# Edits to an antibody Fv directed at a bacterial FMN reductase-like protein

The target was a bacterial NADPH-dependent FMN reductase-like domain-containing protein.

Target sequence: MGLLLFYFINLHGLNIKIINNIIMRSYNLKEKETYMKNILIISSSPRKTGNSQMLCEQFKAGAEFTGHKLNLIQLVEKKIGFCRACDVCMQNGGICILKDDMYEILEQFKKADVLVLATPVYFYGVSAQMKTFIDRTYPIWQNLGYKEVYYIISAGLGEDIINRSLGDLDGFVEHFQRYEIRGRIYATNVMEAGIVRSLPVLQEAYQMGKSV

Starting Fv, numbered sequentially along each chain: VH: QVQLQQSDAELVKPGASVKISCKASGYEFTDHYVHWVKQKPEQGLEWIGYIKQSSGRIKYNEKFKGKATLTADKSSSTAYMQLNSLTSEDSAVYFCKMQSPDYWGQGTTLTVSS VL: DIVMTQSQKFMSTSLGNRVSVTCKASQNFIGSMAWFQQKPGQSPKTLIYSLNYRDSGVPDRFTGSGSGTDFTLTINNVQSEDLAEYFCQQFDPLGITFGGGTKLEIK

All structures and effects on binding described here were computed rather than measured.

## Trial 1. Heavy-chain His32 and Tyr33

When heavy-chain His32→Tyr + Tyr33→Leu was put into the starting Fv, predicted affinity rose. In CDR-H1, Leu33 still lay against Glu174, on a target helix, but lacked the tyrosine's hydrogen bond to it. Position 32 made no lasting contact before or after. Elsewhere, heavy-chain Lys52 gained a salt bridge to target Asp170, heavy-chain Gln99 a hydrogen bond to the target Glu174 backbone, and light-chain Thr46 a hydrogen bond to target Arg178. The benefit may therefore have been indirect, and neither edit could be credited alone. This variant became the working design.

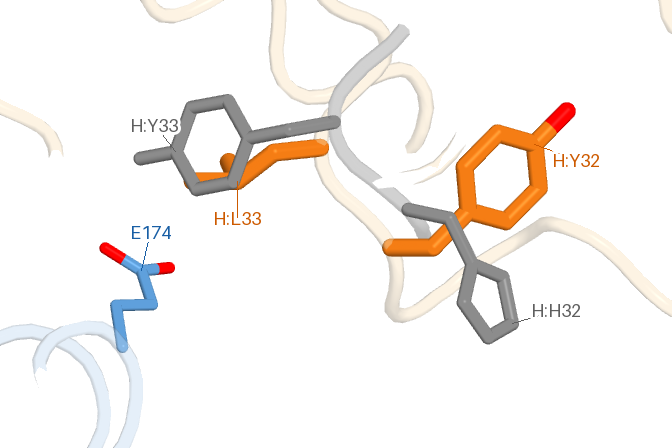
Heavy-chain His32→Tyr + Tyr33→Leu with target Glu174, showing old side chains in gray, new ones in orange and the target in blue. Only one of the repeated predictions is pictured each time, with dashes for its possible hydrogen bonds; the text goes by what most predictions agree on, which may be fewer bonds.

## Trial 2. Heavy-chain Tyr27 and Leu33

With heavy-chain Tyr27→Asn + Leu33→Lys engineered in, the Fv was predicted to be a looser partner, and the edits were dropped. Lys33 added a salt bridge to target Glu174, but the hydrogen bonds from heavy-chain Gln99 and light-chain Gly31 and Thr46 disappeared. Neither residue at heavy-chain position 27 engaged the target steadily, so any cost there may have come through the shape of CDR-H1.

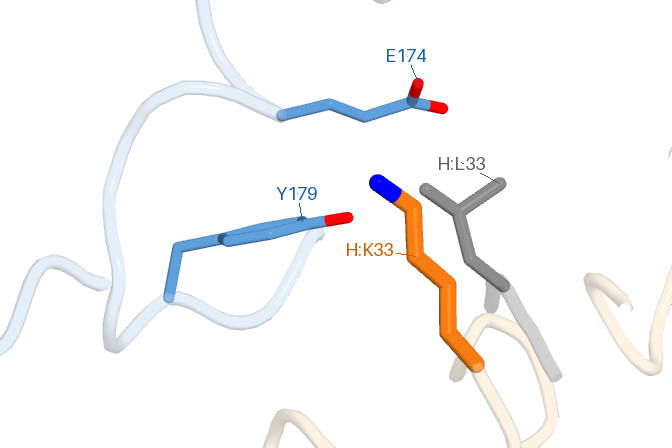
Heavy-chain Leu33→Lys with target Glu174 and Tyr179.

## Trial 3. Heavy-chain Asp31 and light-chain Tyr49

The heavy-chain Asp31→Lys + light-chain Tyr49→Trp variant was computed to bind about as strongly as the working design and was not adopted. The charge reversal in CDR-H1 traded a salt bridge with target Arg184 for one with target Glu180. In the light-chain framework, Trp49 kept the tyrosine's packing against target Gly145, Gln177 and Arg178, and rested on target Tyr146 instead of hydrogen-bonding to its backbone. These exchanges may have roughly balanced.

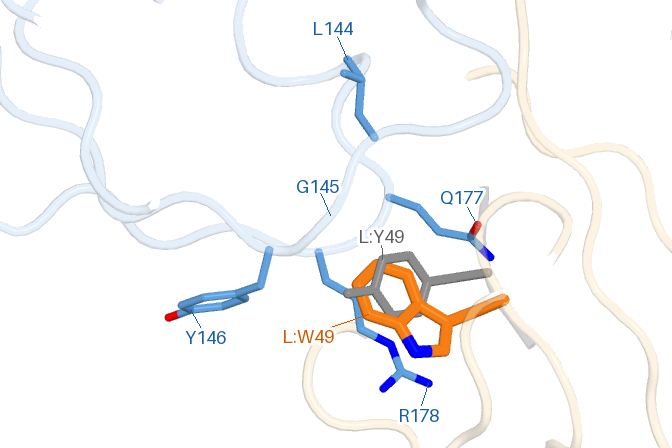
Light-chain Tyr49→Trp with target Gly145, Tyr146, Gln177 and Arg178.

## Trial 4. Heavy-chain Tyr27 and Leu33

Heavy-chain Tyr27→Asn + Leu33→Asn was predicted to lower affinity and was discarded. Polar Asn33 only grazed target Glu174 and Tyr179, giving up leucine's packing on the glutamate, and light-chain Thr46 lost its bond to target Arg178. Poorer packing was a plausible cause, although the position 27 edit shared with trial 2 could have explained both results.

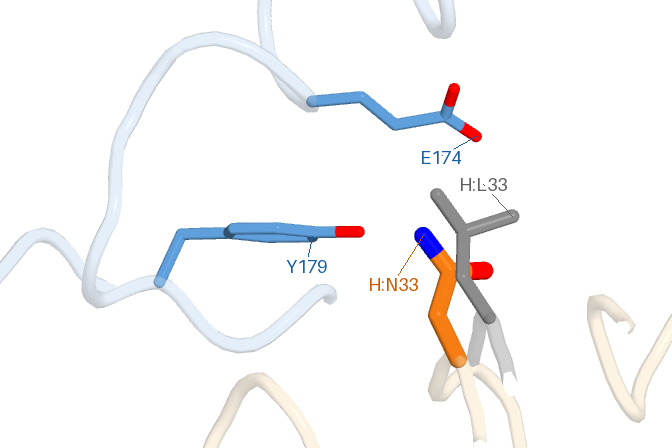
Heavy-chain Leu33→Asn with target Glu174 and Tyr179.

## Trial 5. Heavy-chain Lys52 and light-chain Asp92

When heavy-chain Lys52→Tyr + light-chain Asp92→Asn was introduced, predicted affinity fell, so the working design stood. In CDR-H2, Lys52 had formed salt bridges with target Asp170 and Glu174, whereas the neutral tyrosine made only glancing contact. In CDR-L3, Asn92 did not retain the aspartate's hydrogen bond to target His175. Heavy-chain Leu33 and Gln99 also lost hold of target Glu174. Removing a positive charge from beside this acidic helix probably contributed, though the edits were not separated.

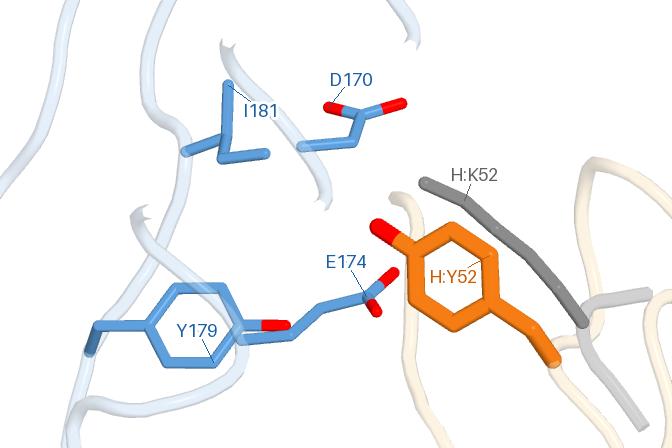
Heavy-chain Lys52→Tyr with target Asp170, Glu174, Tyr179 and Ile181.

## Trial 6. Light-chain Tyr53 and Phe91

Light-chain Tyr53→Gln + Phe91→Leu made the Fv a far looser partner in the prediction and was rejected. The ring of Tyr53 in CDR-L2 had covered the target loop at Asn143, Leu144 and Gly145, which glutamine scarcely reached. Nearby light-chain Tyr49 and Ser50 lost hydrogen bonds to the same loop. Because Leu91 in CDR-L3 preserved the packing against target Gln177, losing the flat ring at position 53 seemed the likelier cause.

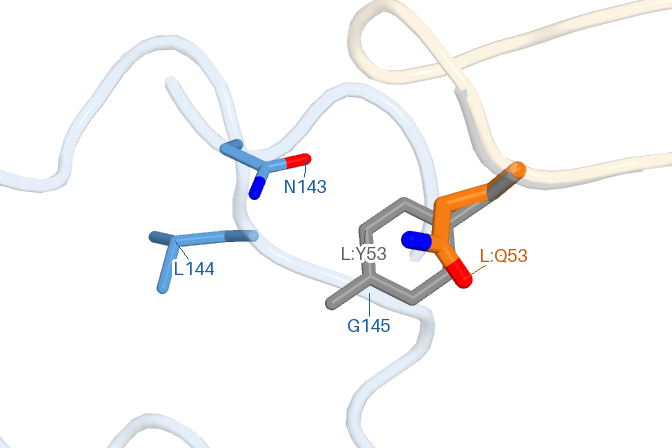
Light-chain Tyr53→Gln with target Asn143, Leu144 and Gly145.

## Trial 7. Heavy-chain Leu33 and light-chain Leu51

The heavy-chain Leu33→Lys + light-chain Leu51→Ala variant was modelled as binding less strongly than the working design and was set aside. The lysine again paired with target Glu174, while light-chain position 51 only brushed target Gln142 and Asn143 with either side chain. Heavy-chain Tyr32 gained contacts, but light-chain Gly31 and Asn52 lost hydrogen bonds, and light-chain Phe91 came away from target Gln177. The added salt bridge apparently did not offset these losses.

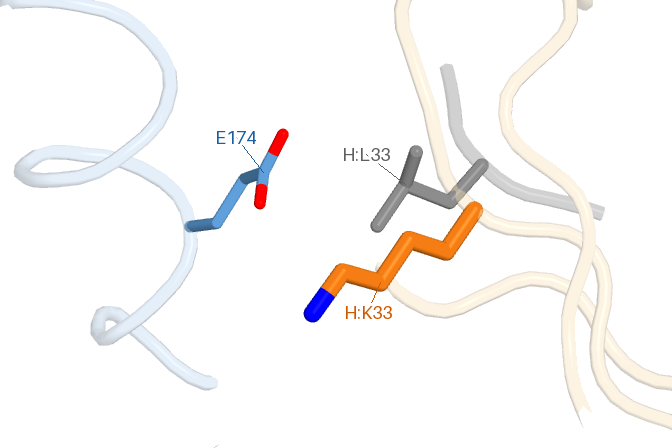
Heavy-chain Leu33→Lys with target Glu174.

## Trial 8. Light-chain Phe29 and Tyr49

Light-chain Phe29→Asn + Tyr49→Gln was predicted to lower affinity sharply and was not kept. In CDR-L1, position 29 lost its backbone hydrogen bond to target Gln142. Gln49 still met target Gln177 and Arg178, but no longer covered target Gly145 or bonded to the Tyr146 backbone beside it. Light-chain Ser50 also lost its bond to target Asn143. As in trial 6, a large predicted loss accompanied reduced contact with this target loop.

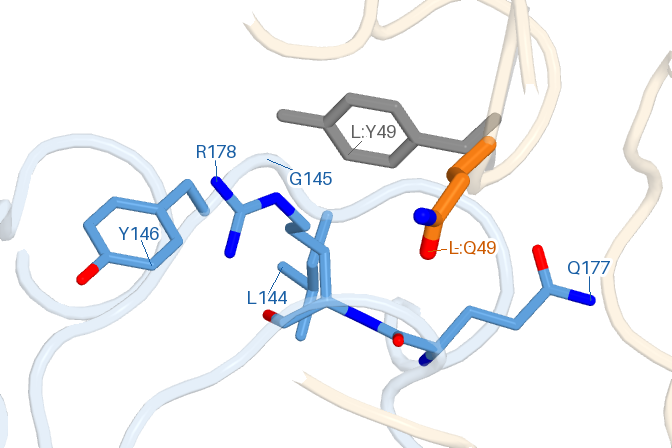
Light-chain Tyr49→Gln with target Gly145, Tyr146, Gln177 and Arg178.

## Trial 9. Light-chain Ser32 and Asp55

When light-chain Ser32→Leu + Asp55→Glu was put in, computed affinity fell, and neither edit was retained. In CDR-L1, Leu32 packed against target Trp141, Gln142 and Gln177 but gave up serine's hydrogen bond to the last of these. In CDR-L2, Glu55 preserved the salt bridge to target Arg178. Light-chain Ser50 shifted, gaining a bond to target Gln177 and losing packing on target Asn143. Either the missing hydroxyl or the longer acid could have been responsible.

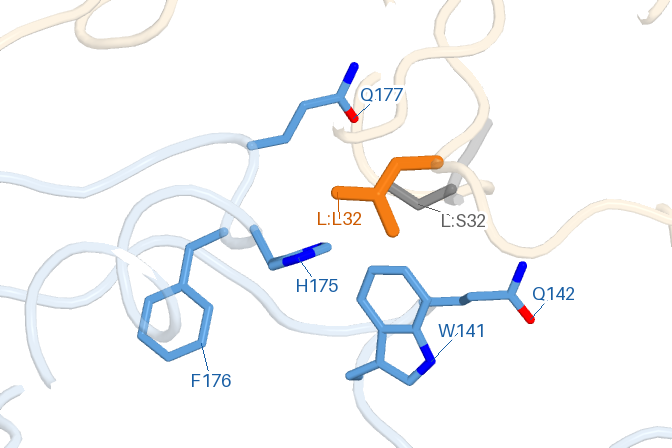
Light-chain Ser32→Leu with target Trp141, Gln142 and Gln177.

## Trial 10. Heavy-chain Ser100

With heavy-chain Ser100→Gly engineered in, the Fv became a tighter predicted partner, and the edit entered the working design. This CDR-H3 serine had rested on target Arg178 and Tyr179 and hydrogen-bonded to the latter's backbone. Glycine instead used its own backbone to bond with target Arg178 and the Tyr179 main chain. Heavy-chain Tyr32 now packed against target Tyr179 and Glu180 and bonded to the target Ile181 backbone.

Removing the side chain probably let the loop settle closer to the target strand. This appeared to outweigh the loss of the heavy-chain Asp102 salt bridge and light-chain Thr46 hydrogen bond to target Arg178.

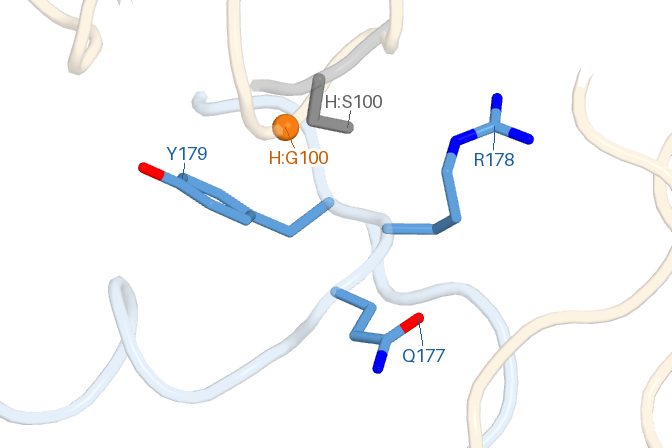
Heavy-chain Ser100→Gly with target Gln177, Arg178 and Tyr179.

## Trial 11. Light-chain Ile30 and Leu51

The light-chain Ile30→Tyr + Leu51→Ser variant was predicted to bind about as strongly as the working design, which stayed unchanged. Tyr30 kept the backbone hydrogen bond to target Gln142 and added packing on target Tyr138 and Trp141, while Ser51 remained as peripheral as leucine had been. The extra aromatic contact from CDR-L1 brought no evident benefit in this pairing.

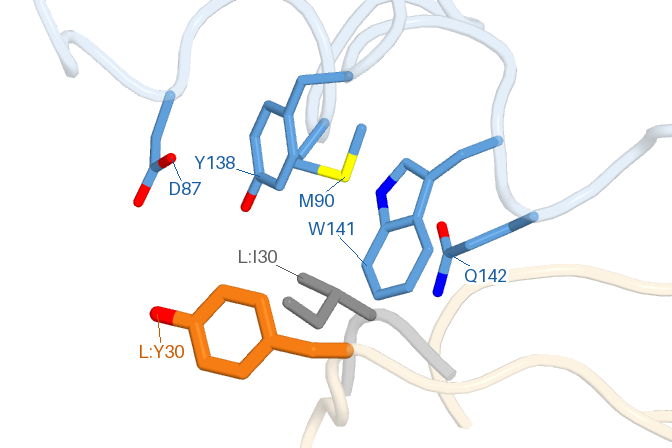
Light-chain Ile30→Tyr with target Tyr138, Trp141 and Gln142.

## Trial 12. Heavy-chain Tyr32 and light-chain Ser50

Heavy-chain Tyr32→Leu + light-chain Ser50→Asn was predicted to reduce affinity greatly and was discarded. Leucine lost the tyrosine's packing on target Tyr179 and Glu180, along with its hydrogen bond to the target Ile181 backbone. In CDR-L2, Asn50 kept serine's contacts with target Asn143 and Leu144, although its bond to target Gln177 gave way to packing. The contacts pointed mainly to the missing tyrosine, without excluding crowding by the asparagine.

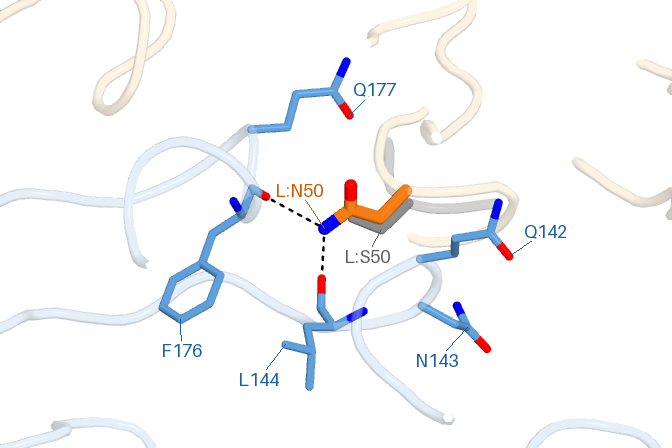
Light-chain Ser50→Asn with target Asn143, Leu144 and Gln177.

## Trial 13. Heavy-chain Pro101 and light-chain Tyr53

When heavy-chain Pro101→Arg + light-chain Tyr53→Phe was introduced, predicted affinity held, and the pair was not carried forward. Phe53 covered target Asn143, Leu144 and Gly145 as tyrosine had, suggesting that the ring mattered more than the hydroxyl. In CDR-H3, Arg101 formed a salt bridge with target Glu180 and Asp102 regained its bridge to target Arg178. The loss of backbone bonds from heavy-chain positions 100 and 101 to that arginine may have cancelled these gains.

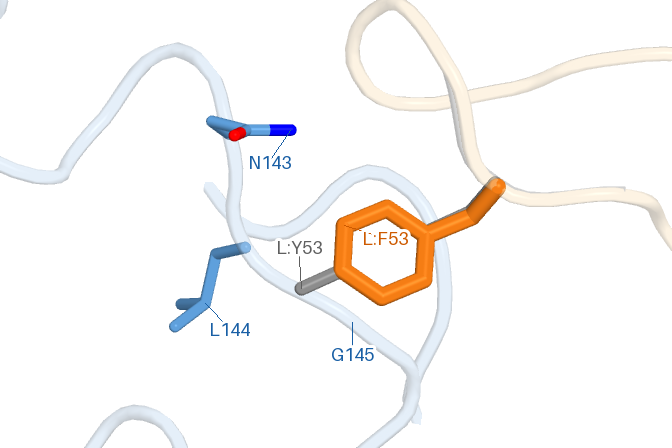
Light-chain Tyr53→Phe with target Asn143, Leu144 and Gly145.

## Trial 14. Light-chain Ser32

Light-chain Ser32→Arg left the Fv an essentially unchanged partner in the prediction and was not adopted. Arginine stretched across target Trp141, Gln142, His175 and Gln177. It bonded to the target His175 backbone but lost serine's backbone bond to target Gln177, which found a new partner in light-chain Gln89. The site thus seemed to accommodate a long polar side chain without profiting from it.

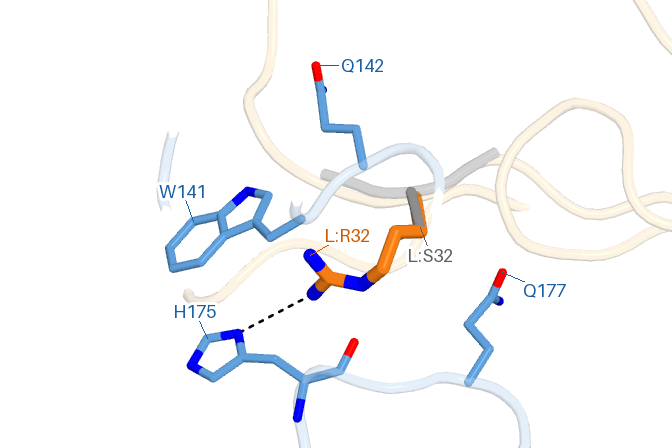
Light-chain Ser32→Arg with target Trp141, Gln142, His175 and Gln177.

## Trial 15. Heavy-chain Tyr32

The heavy-chain Tyr32→Arg variant was computed to bind less strongly than the working design and was rejected. A salt bridge to target Glu180 replaced the ring's packing and the hydrogen bond to target Ile181. Heavy-chain Gly100 and Pro101 also lost their backbone bonds to the strand, although heavy-chain Asp102 and light-chain Thr46 renewed their bonds to target Arg178. This single edit suggested that a close fit along the strand was worth more than added charge pairing.

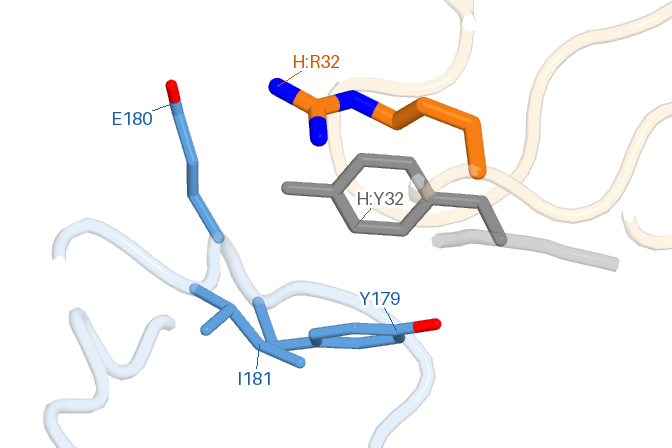
Heavy-chain Tyr32→Arg with target Tyr179, Glu180 and Ile181.

## Trial 16. Heavy-chain Pro101

Heavy-chain Pro101→Leu was predicted to leave affinity intact, and the working design kept its proline. Like proline, leucine lay against target Glu180. Target Arg178 lost its bonds to the backbone of heavy-chain residues 100 and 101, but gained a salt bridge with heavy-chain Asp102 and contacts with light-chain Thr46, apparently an even exchange.

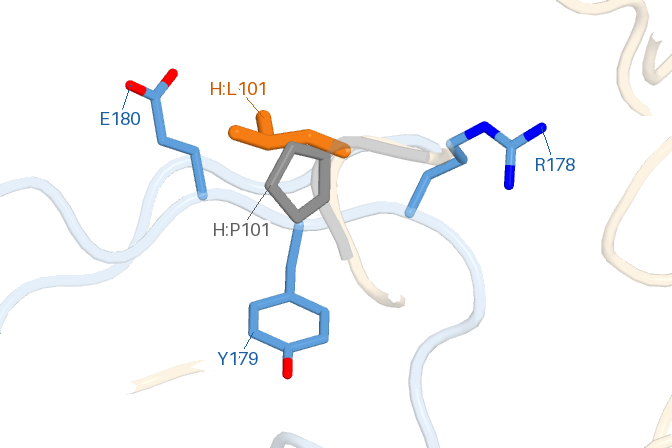
Heavy-chain Pro101→Leu with target Arg178, Tyr179 and Glu180.

## Trial 17. Heavy-chain Gln99 and Pro101

When heavy-chain Gln99→Gly + Pro101→Leu was put in, predicted affinity rose, and both edits were kept. Gly99 gave up glutamine's hydrogen bond to the target Glu174 backbone and made no lasting contact. Leu101 again lay against target Glu180, without proline's bond to target Arg178. Meanwhile, heavy-chain Asp31 and Tyr32 gained packing on target Ile181.

Since the leucine alone had been neutral, the gain was attributable to the glycine, at least alongside that leucine. A smaller, more flexible residue in CDR-H3 may have allowed CDR-H1 to seat more fully on the strand.

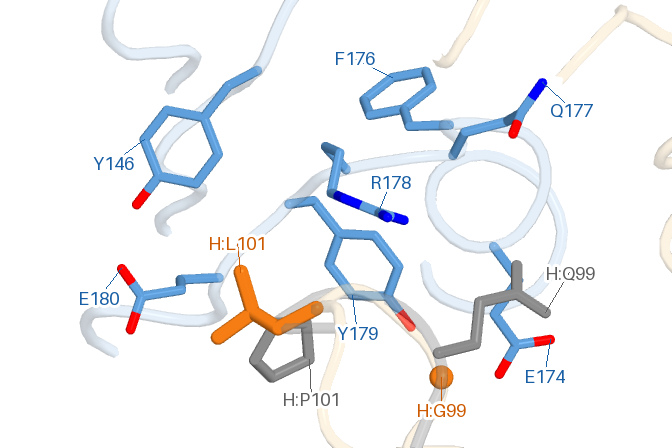
Heavy-chain Gln99→Gly + Pro101→Leu with target Glu174, Arg178, Tyr179 and Glu180.

## The resulting design

The design from trial 17 was the best overall and was predicted to bind far better than the starting Fv, with a confidently modelled interface. It carried heavy-chain His32→Tyr + Tyr33→Leu + Gln99→Gly + Ser100→Gly + Pro101→Leu and an unaltered light chain.

Final sequence: VH: QVQLQQSDAELVKPGASVKISCKASGYEFTDYLVHWVKQKPEQGLEWIGYIKQSSGRIKYNEKFKGKATLTADKSSSTAYMQLNSLTSEDSAVYFCKMGGLDYWGQGTTLTVSS VL: DIVMTQSQKFMSTSLGNRVSVTCKASQNFIGSMAWFQQKPGQSPKTLIYSLNYRDSGVPDRFTGSGSGTDFTLTINNVQSEDLAEYFCQQFDPLGITFGGGTKLEIK

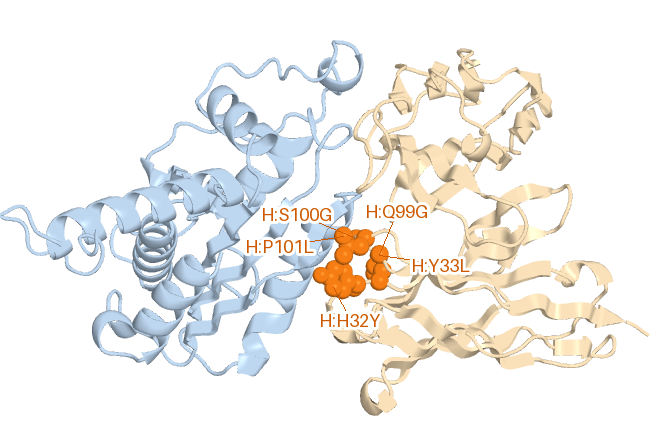
The whole final complex, with the target in pale blue, the binder in pale orange and side chains that differ from the start as orange spheres.

## What the target wants from a binder

Along the target strand from Arg178 to Ile181, the predictions favored tyrosine at heavy-chain position 32, which supplied both packing and a hydrogen bond. They also favored glycines at heavy-chain positions 99 and 100, the latter pairing with the target backbone. Heavy-chain position 101 accepted proline, leucine or arginine. At the acidic target helix, the preferred designs paired heavy-chain Lys52 with target Asp170 and Glu174 and packed heavy-chain Leu33 against the glutamate. Heavy-chain Asp102 and light-chain Asp55 complemented target Arg178.

Over the target loop from Gln142 to Tyr146, the predictions favored aromatic rings at light-chain positions 49 and 53, where tryptophan and phenylalanine, respectively, were tolerated in place of tyrosine. The CDR-L1 backbone and light-chain Ser50 supplied hydrogen bonds, and serine sufficed at light-chain position 32.

The predictions argued against replacing heavy-chain Tyr32. On the weaker evidence of paired edits, they also disfavored glutamine at light-chain position 49 or 53, lysine or asparagine at heavy-chain position 33, and loss of the charge at heavy-chain position 52. No variant that introduced a charged side chain improved predicted binding, even when it formed a new salt bridge.